The target was an HPt domain-containing protein from Anaerovibrio.

Target sequence: MSTLTDSLKSMGCGIDEAMARFLNNEAFYEKCFKKFLDDTVFEGLGAALSTQSVEDGFSMAHNLKGVSANLGITPMYEIVAALTEELRAGSMPADAMDRYQEILKMRDDLKRLV

Starting nanobody (VHH), numbered sequentially along the chain: QVQLVESGGGLVQPGGSLRLSCAASGRTSGGFPLSLMAWFRQAPGQGLEAVATIWIAVGSTYYADSVKGRFTISRDNSKNTLYLQMNSLRAEDTAVYYCAATDSYSAEYPYWGQGTLVTVSS

Here is the predicted structure of the unmutated complex.
């Protein structure tokens, strides 16, 4: 029994589907989960939003969206997917930095699980 | 649809090496890129065994204990090709090797190649 997967389920994450993609191997999932949380994509997104770069922001958000979906991290996926579509349309949302801070808070909360 | 085509199988002596390739083409149902790719194998009369897996987004890999240290999975993004380098081959590595892939939305691996046979024998 993994406390990580139990915690993620309690947060509303789609862990059963994600685990199937990771061969139902909890150690492999956790390895990928840890590596994702330390990925530079988080800082890259912040830099893009801070400089008002819609193109770079879309690239970073789209990356983060895909990885969140892979790992089944539904609360993060939902925020990033919405941001991704606004950036795809060529628009920098006025609250982009607020959403970014929410994403970082989730990342920090997720880090405490491992 | 995604098409996966394996190549590189053959007959090799124990202790030898082979490199398998898997060329990927086509689009997933949702148009998203592939997320995990894996090599599976099936020896005669046995079930499928996951041999090696790579998570494309960050490059994390997994190896079955039976092949760890001897096999290396890698991917060439520019050619959309997955590789399995197999060194120090043993008779028990004899199997049909399959390339498989999934995207972010599938619970399982929906995309499979037809397989390539590896025979390790004197």
């Amino acid at each position: 029994m993994s406390t990580l997967t139990d915690s993620l389920k309690s947060m509303g994450c789609g862990i059963d589907e994600a685990m199937a993609r990771f061969l139902n191997n909890e150690a492999f999932y956790e390895k990928c989960f840890k590596k994702f949380l330390d990925d530079t994509v988080f800082e890259g997104l912040g830099a893009a939003l801070s400089t008002q770069s819609v193109e770079d922001g879309f690239s970073m958000a789209h990356n983060l969206k895909g990885v969140s979906a892979n790992l089944g991290i539904t609360p993060m996926y939902e925020i990033v997917a919405a941001l991704t579509e606004e950036l795809r349309a060529g628009s920098m949302p006025a609250d982009a930095m607020d959403r970014y801070q929410e994403i970082l808070k989730m990342r920090d909360d997720l880090k405490r699980l491992v | 649809q995604v098409q996966l085509v394996e190549s590189g199988g053959g007959l090799v002596q124990p202790g030898g090496s082979l490199r398998l390739s898997c060329a990927a083409s086509g689009r997933t149902s949702g148009g998203f890129p592939l997320s995990l790719m894996a090599w599976f194998r099936q020896a005669p009369g046995q079930g499928l065994e996951a041999v090696a897996t790579i998570w494309i987004a960050v490059g994390s890999t997994y190896y079955a204990d039976s092949v760890k240290g001897r096999f290396t999975i890698s991917r060439d993004n520019s050619k959309n090709t997955l590789y399995l380098q197999m060194n120090s081959l043993r008779a028990e590595d004899t199997a049909v090797y399959y390339c498989a892939a999934t995207d972010s939305y599938s619970a399982e691996y929906p995309y499979w190649g037809q397989g390539t046979l590896v025979t390790v024998s004197s």

All structures described here, and every gain, loss or lack of change in binding, were computed rather than measured.

## Mutant 1: S35M

S35M, in CDR1, was predicted to leave binding about the same. The serine had only grazed target N70, whereas methionine packed against target V67 and N70. Binder S104 gained packing and a hydrogen bond at target G66 but lost its backbone hydrogen bond to target R21, so gains and losses may have cancelled. The starting design was kept.

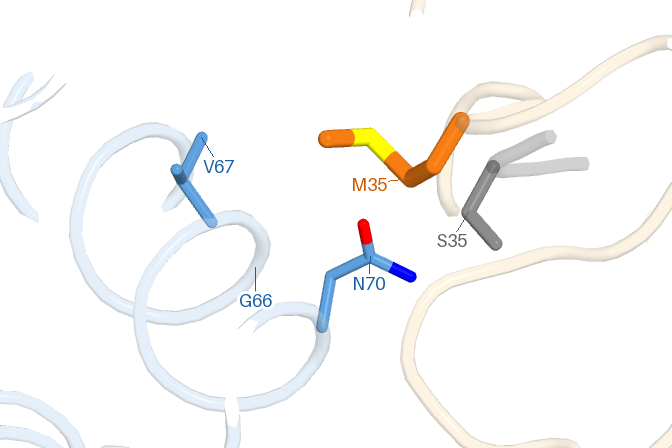
S35M beside target G66, V67 and N70, with the old side chain in gray, the new one in orange and target residues in blue. Here and below, any dashes link polar atoms that lie close in one sampled model; some don't hold up in repeat predictions, and the text doesn't count them.

## Mutant 2: L36V

The CDR1 mutation L36V was predicted to impair binding severely. Leucine had rested against target R21, F22 and F28; with valine, the nanobody could not be placed reliably on the target. Valine is shorter and branches nearer the backbone, so it may have failed to reach that patch. The mutation was dropped.

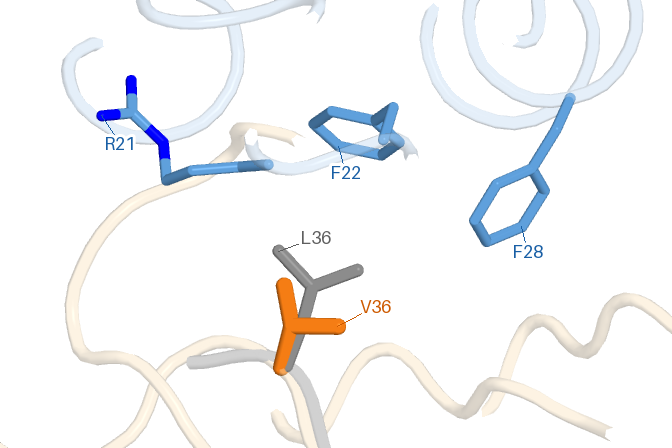
L36V laid onto the earlier design's pose, with target R21, F22 and F28.

## Mutant 3: L36V and A107S

Pairing L36V with A107S in CDR3 also greatly impaired predicted binding. The leucine had contacted target R21, F22 and F28, and the alanine target E17, but the mutant gave no trustworthy complex to compare. L36V alone had been enough for a large loss, which left the effect of A107S unknown. Neither was kept.

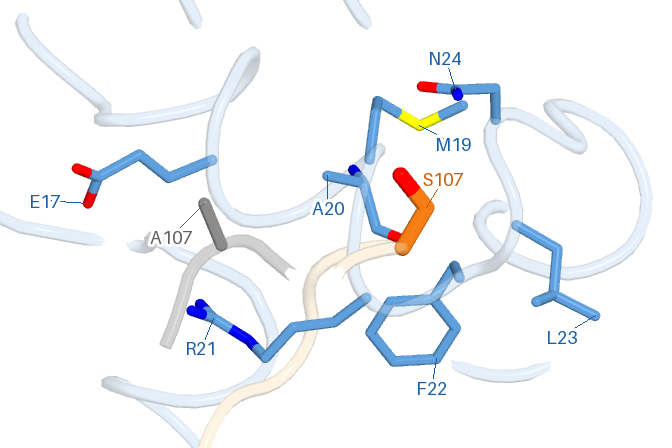
A107S superimposed on the earlier design's pose, near target E17, A20, R21 and their neighbours.

## Mutant 4: S60V

In CDR2, S60V was predicted to improve binding. Serine had made only marginal contact with target F28, C32 and K35, while valine packed against target F28, K31 and C32. Its two methyl groups probably suited the aromatic ring, the cysteine and the hydrocarbon stem of the lysine better than a small hydroxyl did. This mutant became the best design so far.

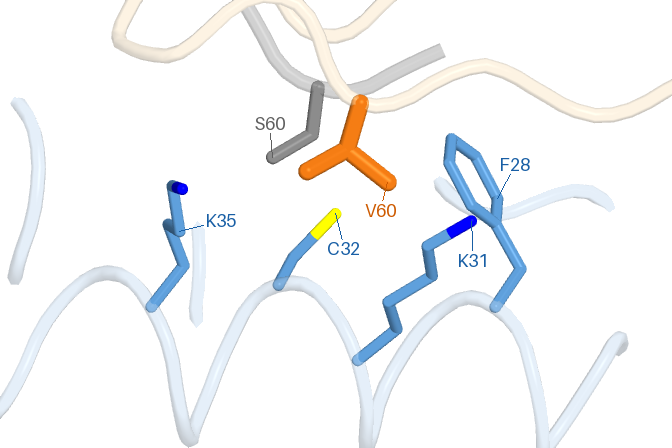
S60V with target F28, K31, C32 and K35.

## Mutant 5: L36F

L36F made no appreciable difference to predicted binding. Phenylalanine preserved the leucine's contacts with target R21, F22 and F28 and also reached target N70. A larger nonpolar side chain apparently fitted in this design, although the extra contact brought no clear benefit. Leucine stayed.

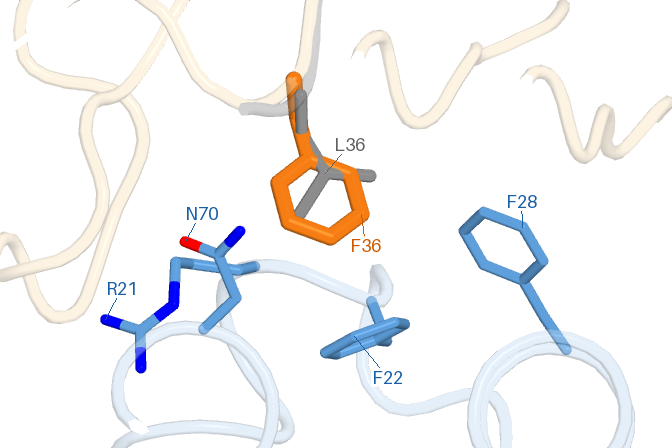
L36F next to target R21, F22, F28 and N70.

## Mutant 6: L36Y

A large impairment of binding was predicted for L36Y. Leucine had sat against target R21, F22 and F28, and the tyrosine mutant had no dependable bound arrangement. Since phenylalanine had been tolerated in the same background, the added hydroxyl was the likely problem, through crowding or burial without a hydrogen-bond partner. The mutant was set aside.

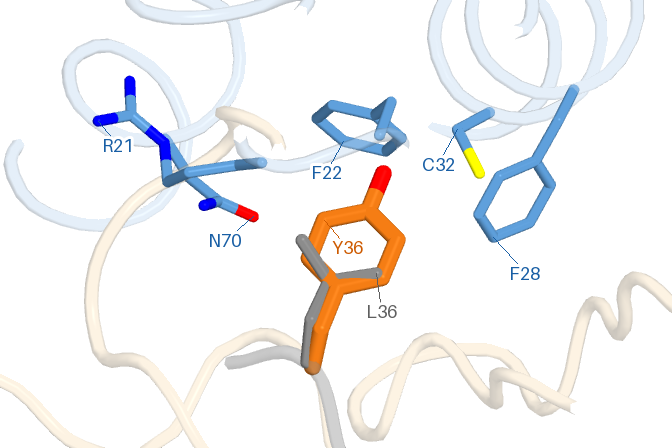
L36Y overlaid on the earlier design's pose, with target R21, F22, F28, C32 and N70.

## Mutant 7: S35M and T53V

Together, S35M and the CDR2 mutation T53V were predicted to improve binding. Binder S35, which by now formed a hydrogen bond to target N70, gave way to a methionine lying against target V67 and N70. Valine at 53 kept the threonine's contacts with target L23 and F28, offering those nonpolar residues a methyl in place of a hydroxyl.

S35M alone had been neutral, which hinted at a role for T53V, but that test preceded S60V, so the credit could not be assigned. Both mutations joined S60V in the best design so far.

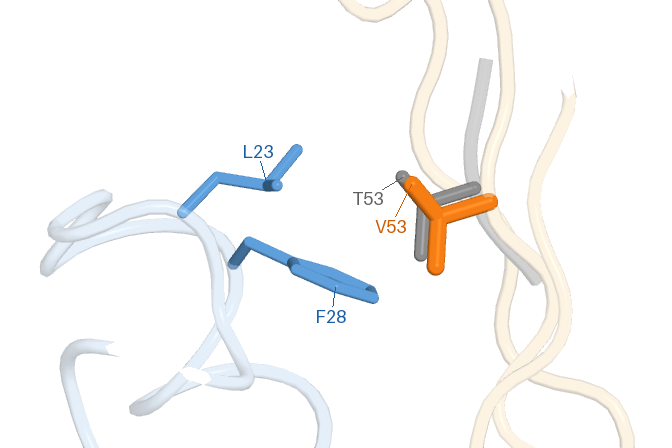
T53V against target L23 and F28.

## Mutant 8: L36K

L36K was predicted to impair binding sharply. The leucine's packing against target R21, F22 and F28 had no counterpart to inspect, because the mutant's placement was uncertain. Lysine would bring a positive charge close to an arginine and into a largely nonpolar patch, both plausible penalties. It was not carried forward.

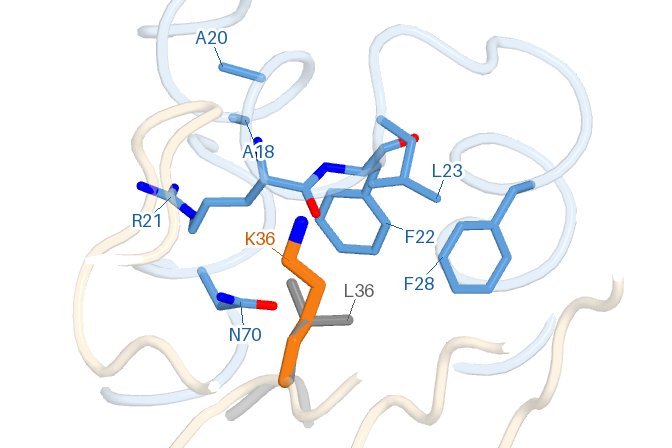
L36K placed on the earlier design's pose, among target residues including R21, F22, F28 and N70.

## Mutant 9: S104I

The CDR3 mutation S104I impaired predicted binding. Serine had hydrogen-bonded through its backbone to target R21, formed another hydrogen bond to the backbone of target G66, and touched target A69 and N70. Isoleucine retained only the A69 contact. Binder Y105 also lost target A69 and Y77, while binder M35 gained target G66. The branched side chain may have displaced this stretch of loop, and serine was retained.

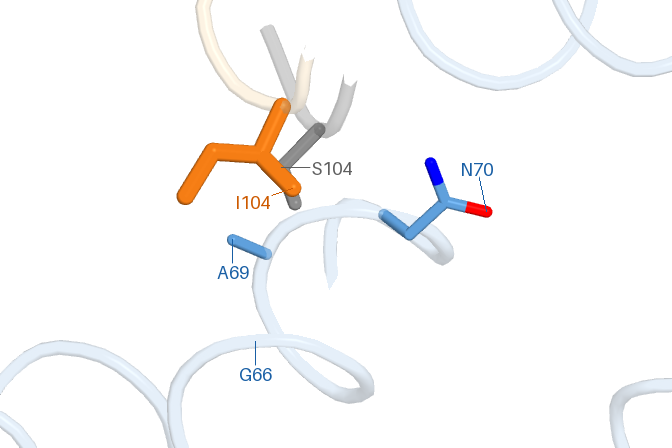
S104I near target G66, A69 and N70.

## Mutant 10: L36V and A107S

Applied to the updated design, L36V with A107S was again predicted to impair binding heavily. Valine only brushed target R21 and N70, losing the leucine's contacts with target F22 and F28. Serine at 107 packed against target E17, which alanine had merely skimmed in this background.

Binder S104 exchanged its backbone hydrogen bond to target R21 for one with the backbone of target N70, and binder Y109 stopped packing against R21. These changes fitted the idea that valine was too short at 36, though both mutations could have contributed. Neither was adopted.

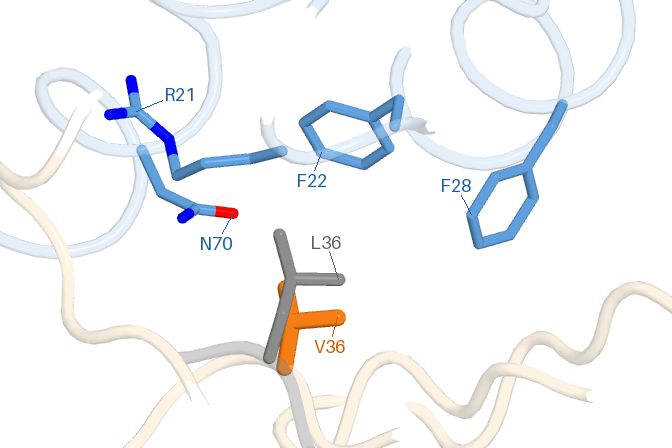
L36V with target R21, F22, F28 and N70.

## Mutant 11: W55F

Binding was predicted to improve with W55F in CDR2. Tryptophan had contacted target F22, C32, F36, V67 and L71 and hydrogen-bonded to target N70. Phenylalanine kept all but the F36 contact and the hydrogen bond. Binder M35 gained target G66, while binder S104 lost its hydrogen bonds to target R21 and G66.

The contacts alone did not explain the gain; the smaller ring may have sat more comfortably in this hydrophobic pocket. W55F was added to the best design so far.

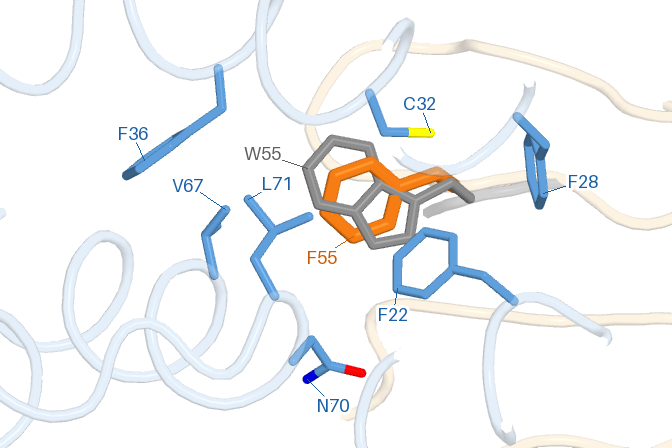
W55F surrounded by target F22, F28, C32, F36, V67, N70 and L71.

## Mutant 12: F55Y

F55Y left predicted binding essentially unchanged. Tyrosine held on to target F22, C32 and L71, and traded target V67 for packing and a hydrogen bond at target N70.

Elsewhere, binder F40 met target L23, and binder D103 and S104 gained hydrogen bonds to target N70 and G66, respectively. Binder M35, A57 and A107 lost their respective contacts with target G66, V67 and E17. The hydroxyl was perhaps tolerated because it found a partner. Phenylalanine remained.

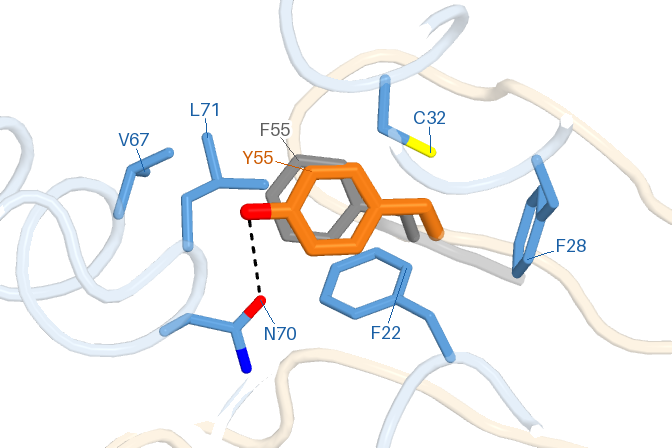
F55Y among target F22, F28, C32, V67, N70 and L71.

## Mutant 13: Y62H

The predicted effect of Y62H, in CDR2, was neutral. Tyrosine had covered target L23, N25 and F28. The smaller histidine lost L23 but kept the other two and hydrogen-bonded to N25. Binder Y109 picked up target L23 and binder S104 met target N70, which may have helped offset the loss. The mutation was not kept.

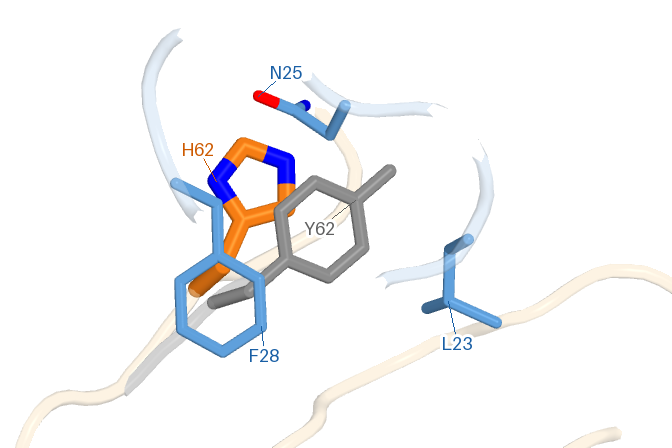
Y62H beside target L23, N25 and F28.

## Mutant 14: F55D and A107G

F55D combined with A107G was predicted to impair binding greatly. Aspartate gave up the ring's packing against target F22, C32, V67 and L71 and formed a salt bridge with target K31. Glycine lost the alanine's contact with target E17 and scarcely reached target F22. Packing of binder M35 against target V67, and of binder Y109 against target R21, also disappeared.

Removing the ring from the hydrophobic pocket seemed the likelier cause, but neither mutation was tested alone. Both were discarded.

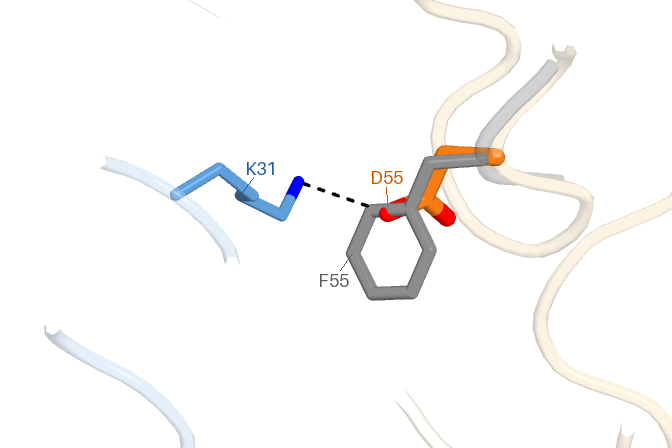
F55D and target K31, with the old binder laid onto the new pose.

## Mutant 15: L36F

This time L36F was predicted to impair binding severely. Leucine had contacted target R21 and F22, and phenylalanine kept both while adding target N70. Binder V58 gained packing with target C32 and a backbone hydrogen bond to target K35, while binder A57 lost target V67.

These contacts did not account for so large a drop. S35M, T53V and W55F had all arrived since the neutral result of mutant 5, and may have left the interface less able to accommodate a ring at 36. Leucine was retained.

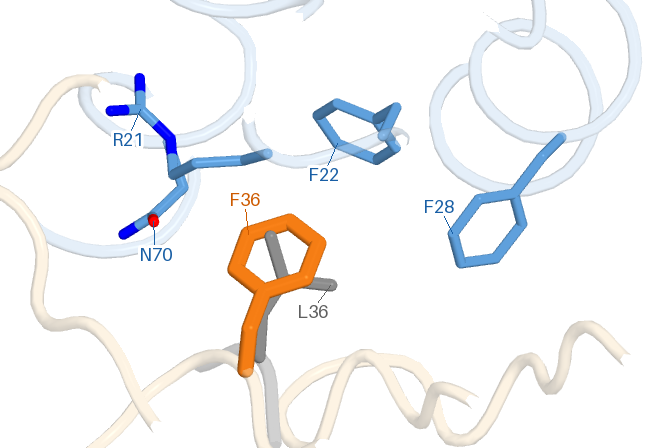
L36F alongside target R21, F22, F28 and N70.

## Mutant 16: Y105V

Little change in binding was predicted for Y105V in CDR3. Tyrosine had leaned on target Y77, whereas valine made only a glancing contact with target R21. The contact between the two rings therefore appeared to contribute little. The best design so far stood.

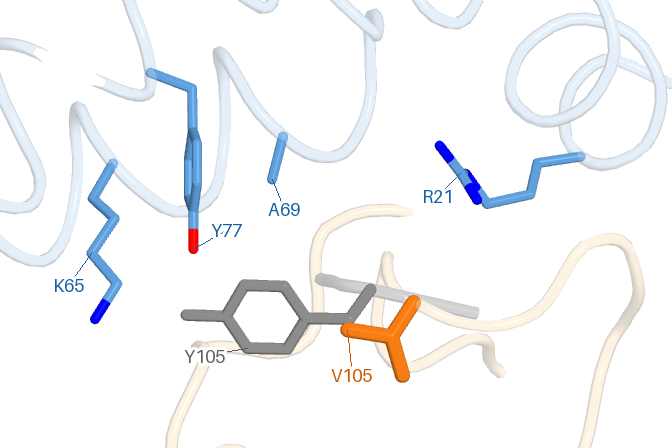
Y105V with target R21, K65, A69 and Y77.

## Mutant 17: A107V

With A107V, predicted binding stayed about level. Valine packed against target E17 as alanine had, and binder F32 gained a contact with target H62. Extra nonpolar bulk presumably had little to offer beside a charged glutamate. Alanine was kept.

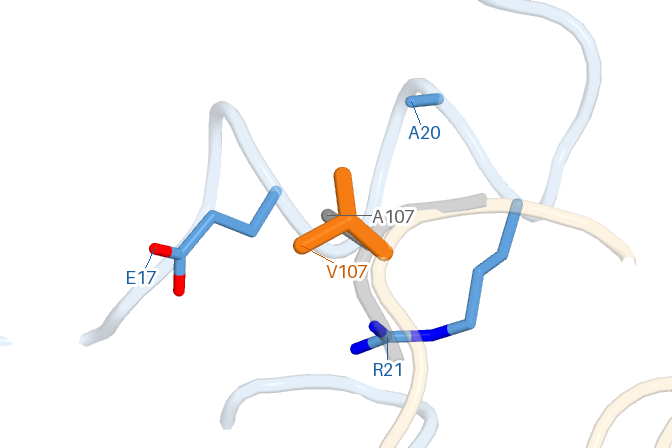
A107V near target E17, A20 and R21.

## Mutant 18: S106W

S106W, in CDR3, was predicted neither to improve nor to impair binding noticeably. Both residues hydrogen-bonded to target R21 through the binder's backbone, and the large indole added no packing. A contact made by the main chain probably explained why such different side chains fared alike. Serine stayed in place.

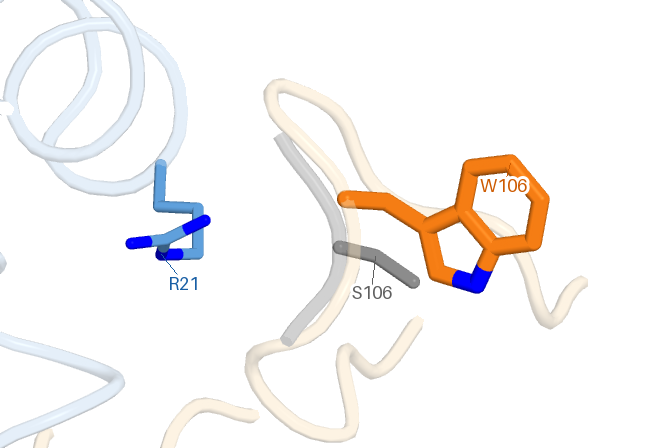
S106W next to target R21.

## Mutant 19: T102D and S104H

The CDR3 pair T102D and S104H had no clear effect on predicted binding. Aspartate kept the threonine's packing against target R21 and added a salt bridge to it. Histidine settled against target A69 and N70, where serine had only lightly touched those residues and target G66. The cost of stripping water from the new polar groups may have offset their contacts, though the separate effects were unknown. Neither mutation was carried forward.

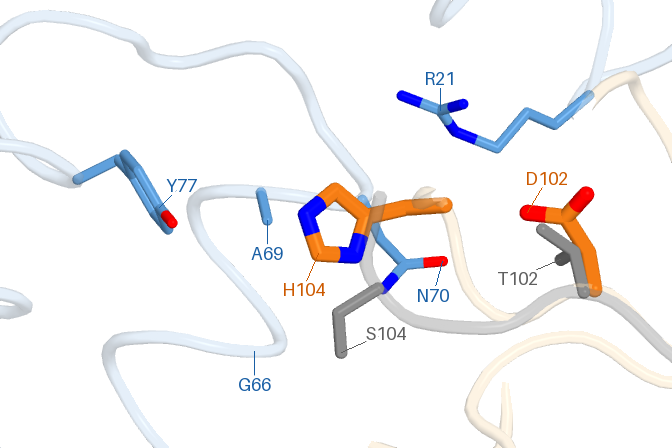
T102D and S104H with target R21, G66, A69, N70 and Y77.

## The final design

The best design overall was mutant 11, which carried S35M, T53V, W55F and S60V. It was predicted to bind far better than the starting nanobody, and its interface was modelled with confidence.

Final sequence: QVQLVESGGGLVQPGGSLRLSCAASGRTSGGFPLMLMAWFRQAPGQGLEAVAVIFIAVGVTYYADSVKGRFTISRDNSKNTLYLQMNSLRAEDTAVYYCAATDSYSAEYPYWGQGTLVTVSS

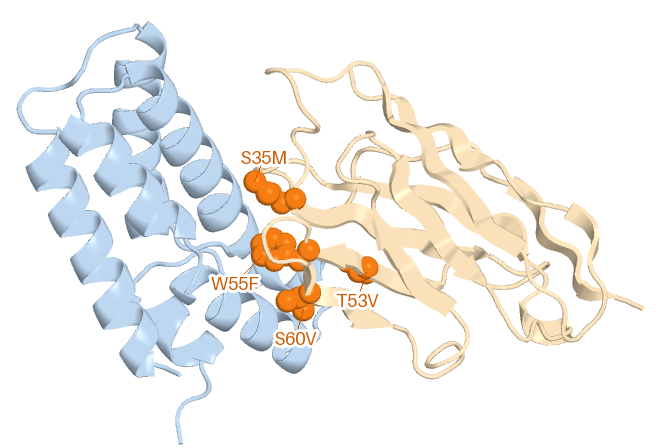
The whole final complex, with the target in pale blue, the binder in pale orange and the side chains that differ from the start as orange spheres.

## What the predictions favored

The predictions favored closely fitting nonpolar side chains in CDR1 and CDR2, set against the target's helices. Binder position 55 did best with phenylalanine or tyrosine in the pocket around target F22, C32, V67 and L71. Position 36 called for leucine against target R21 and F22, and valine at 60 suited target F28, K31 and C32. Methionine at 35, over target G66, V67 and N70, and valine at 53, against target L23 and F28, were favored as a pair.

CDR3 held target R21 through binder T102, S106 and Y109, partly by hydrogen bonds involving backbone atoms. The single substitutions at binder 62, 105, 106 and 107 were tolerated without benefit, and mutants that added a hydrogen bond or salt bridge at the mutated position brought no predicted gain.

The choices to avoid were valine, tyrosine or lysine at binder 36, phenylalanine there in the final background, isoleucine at 104, and aspartate at 55 combined with glycine at 107.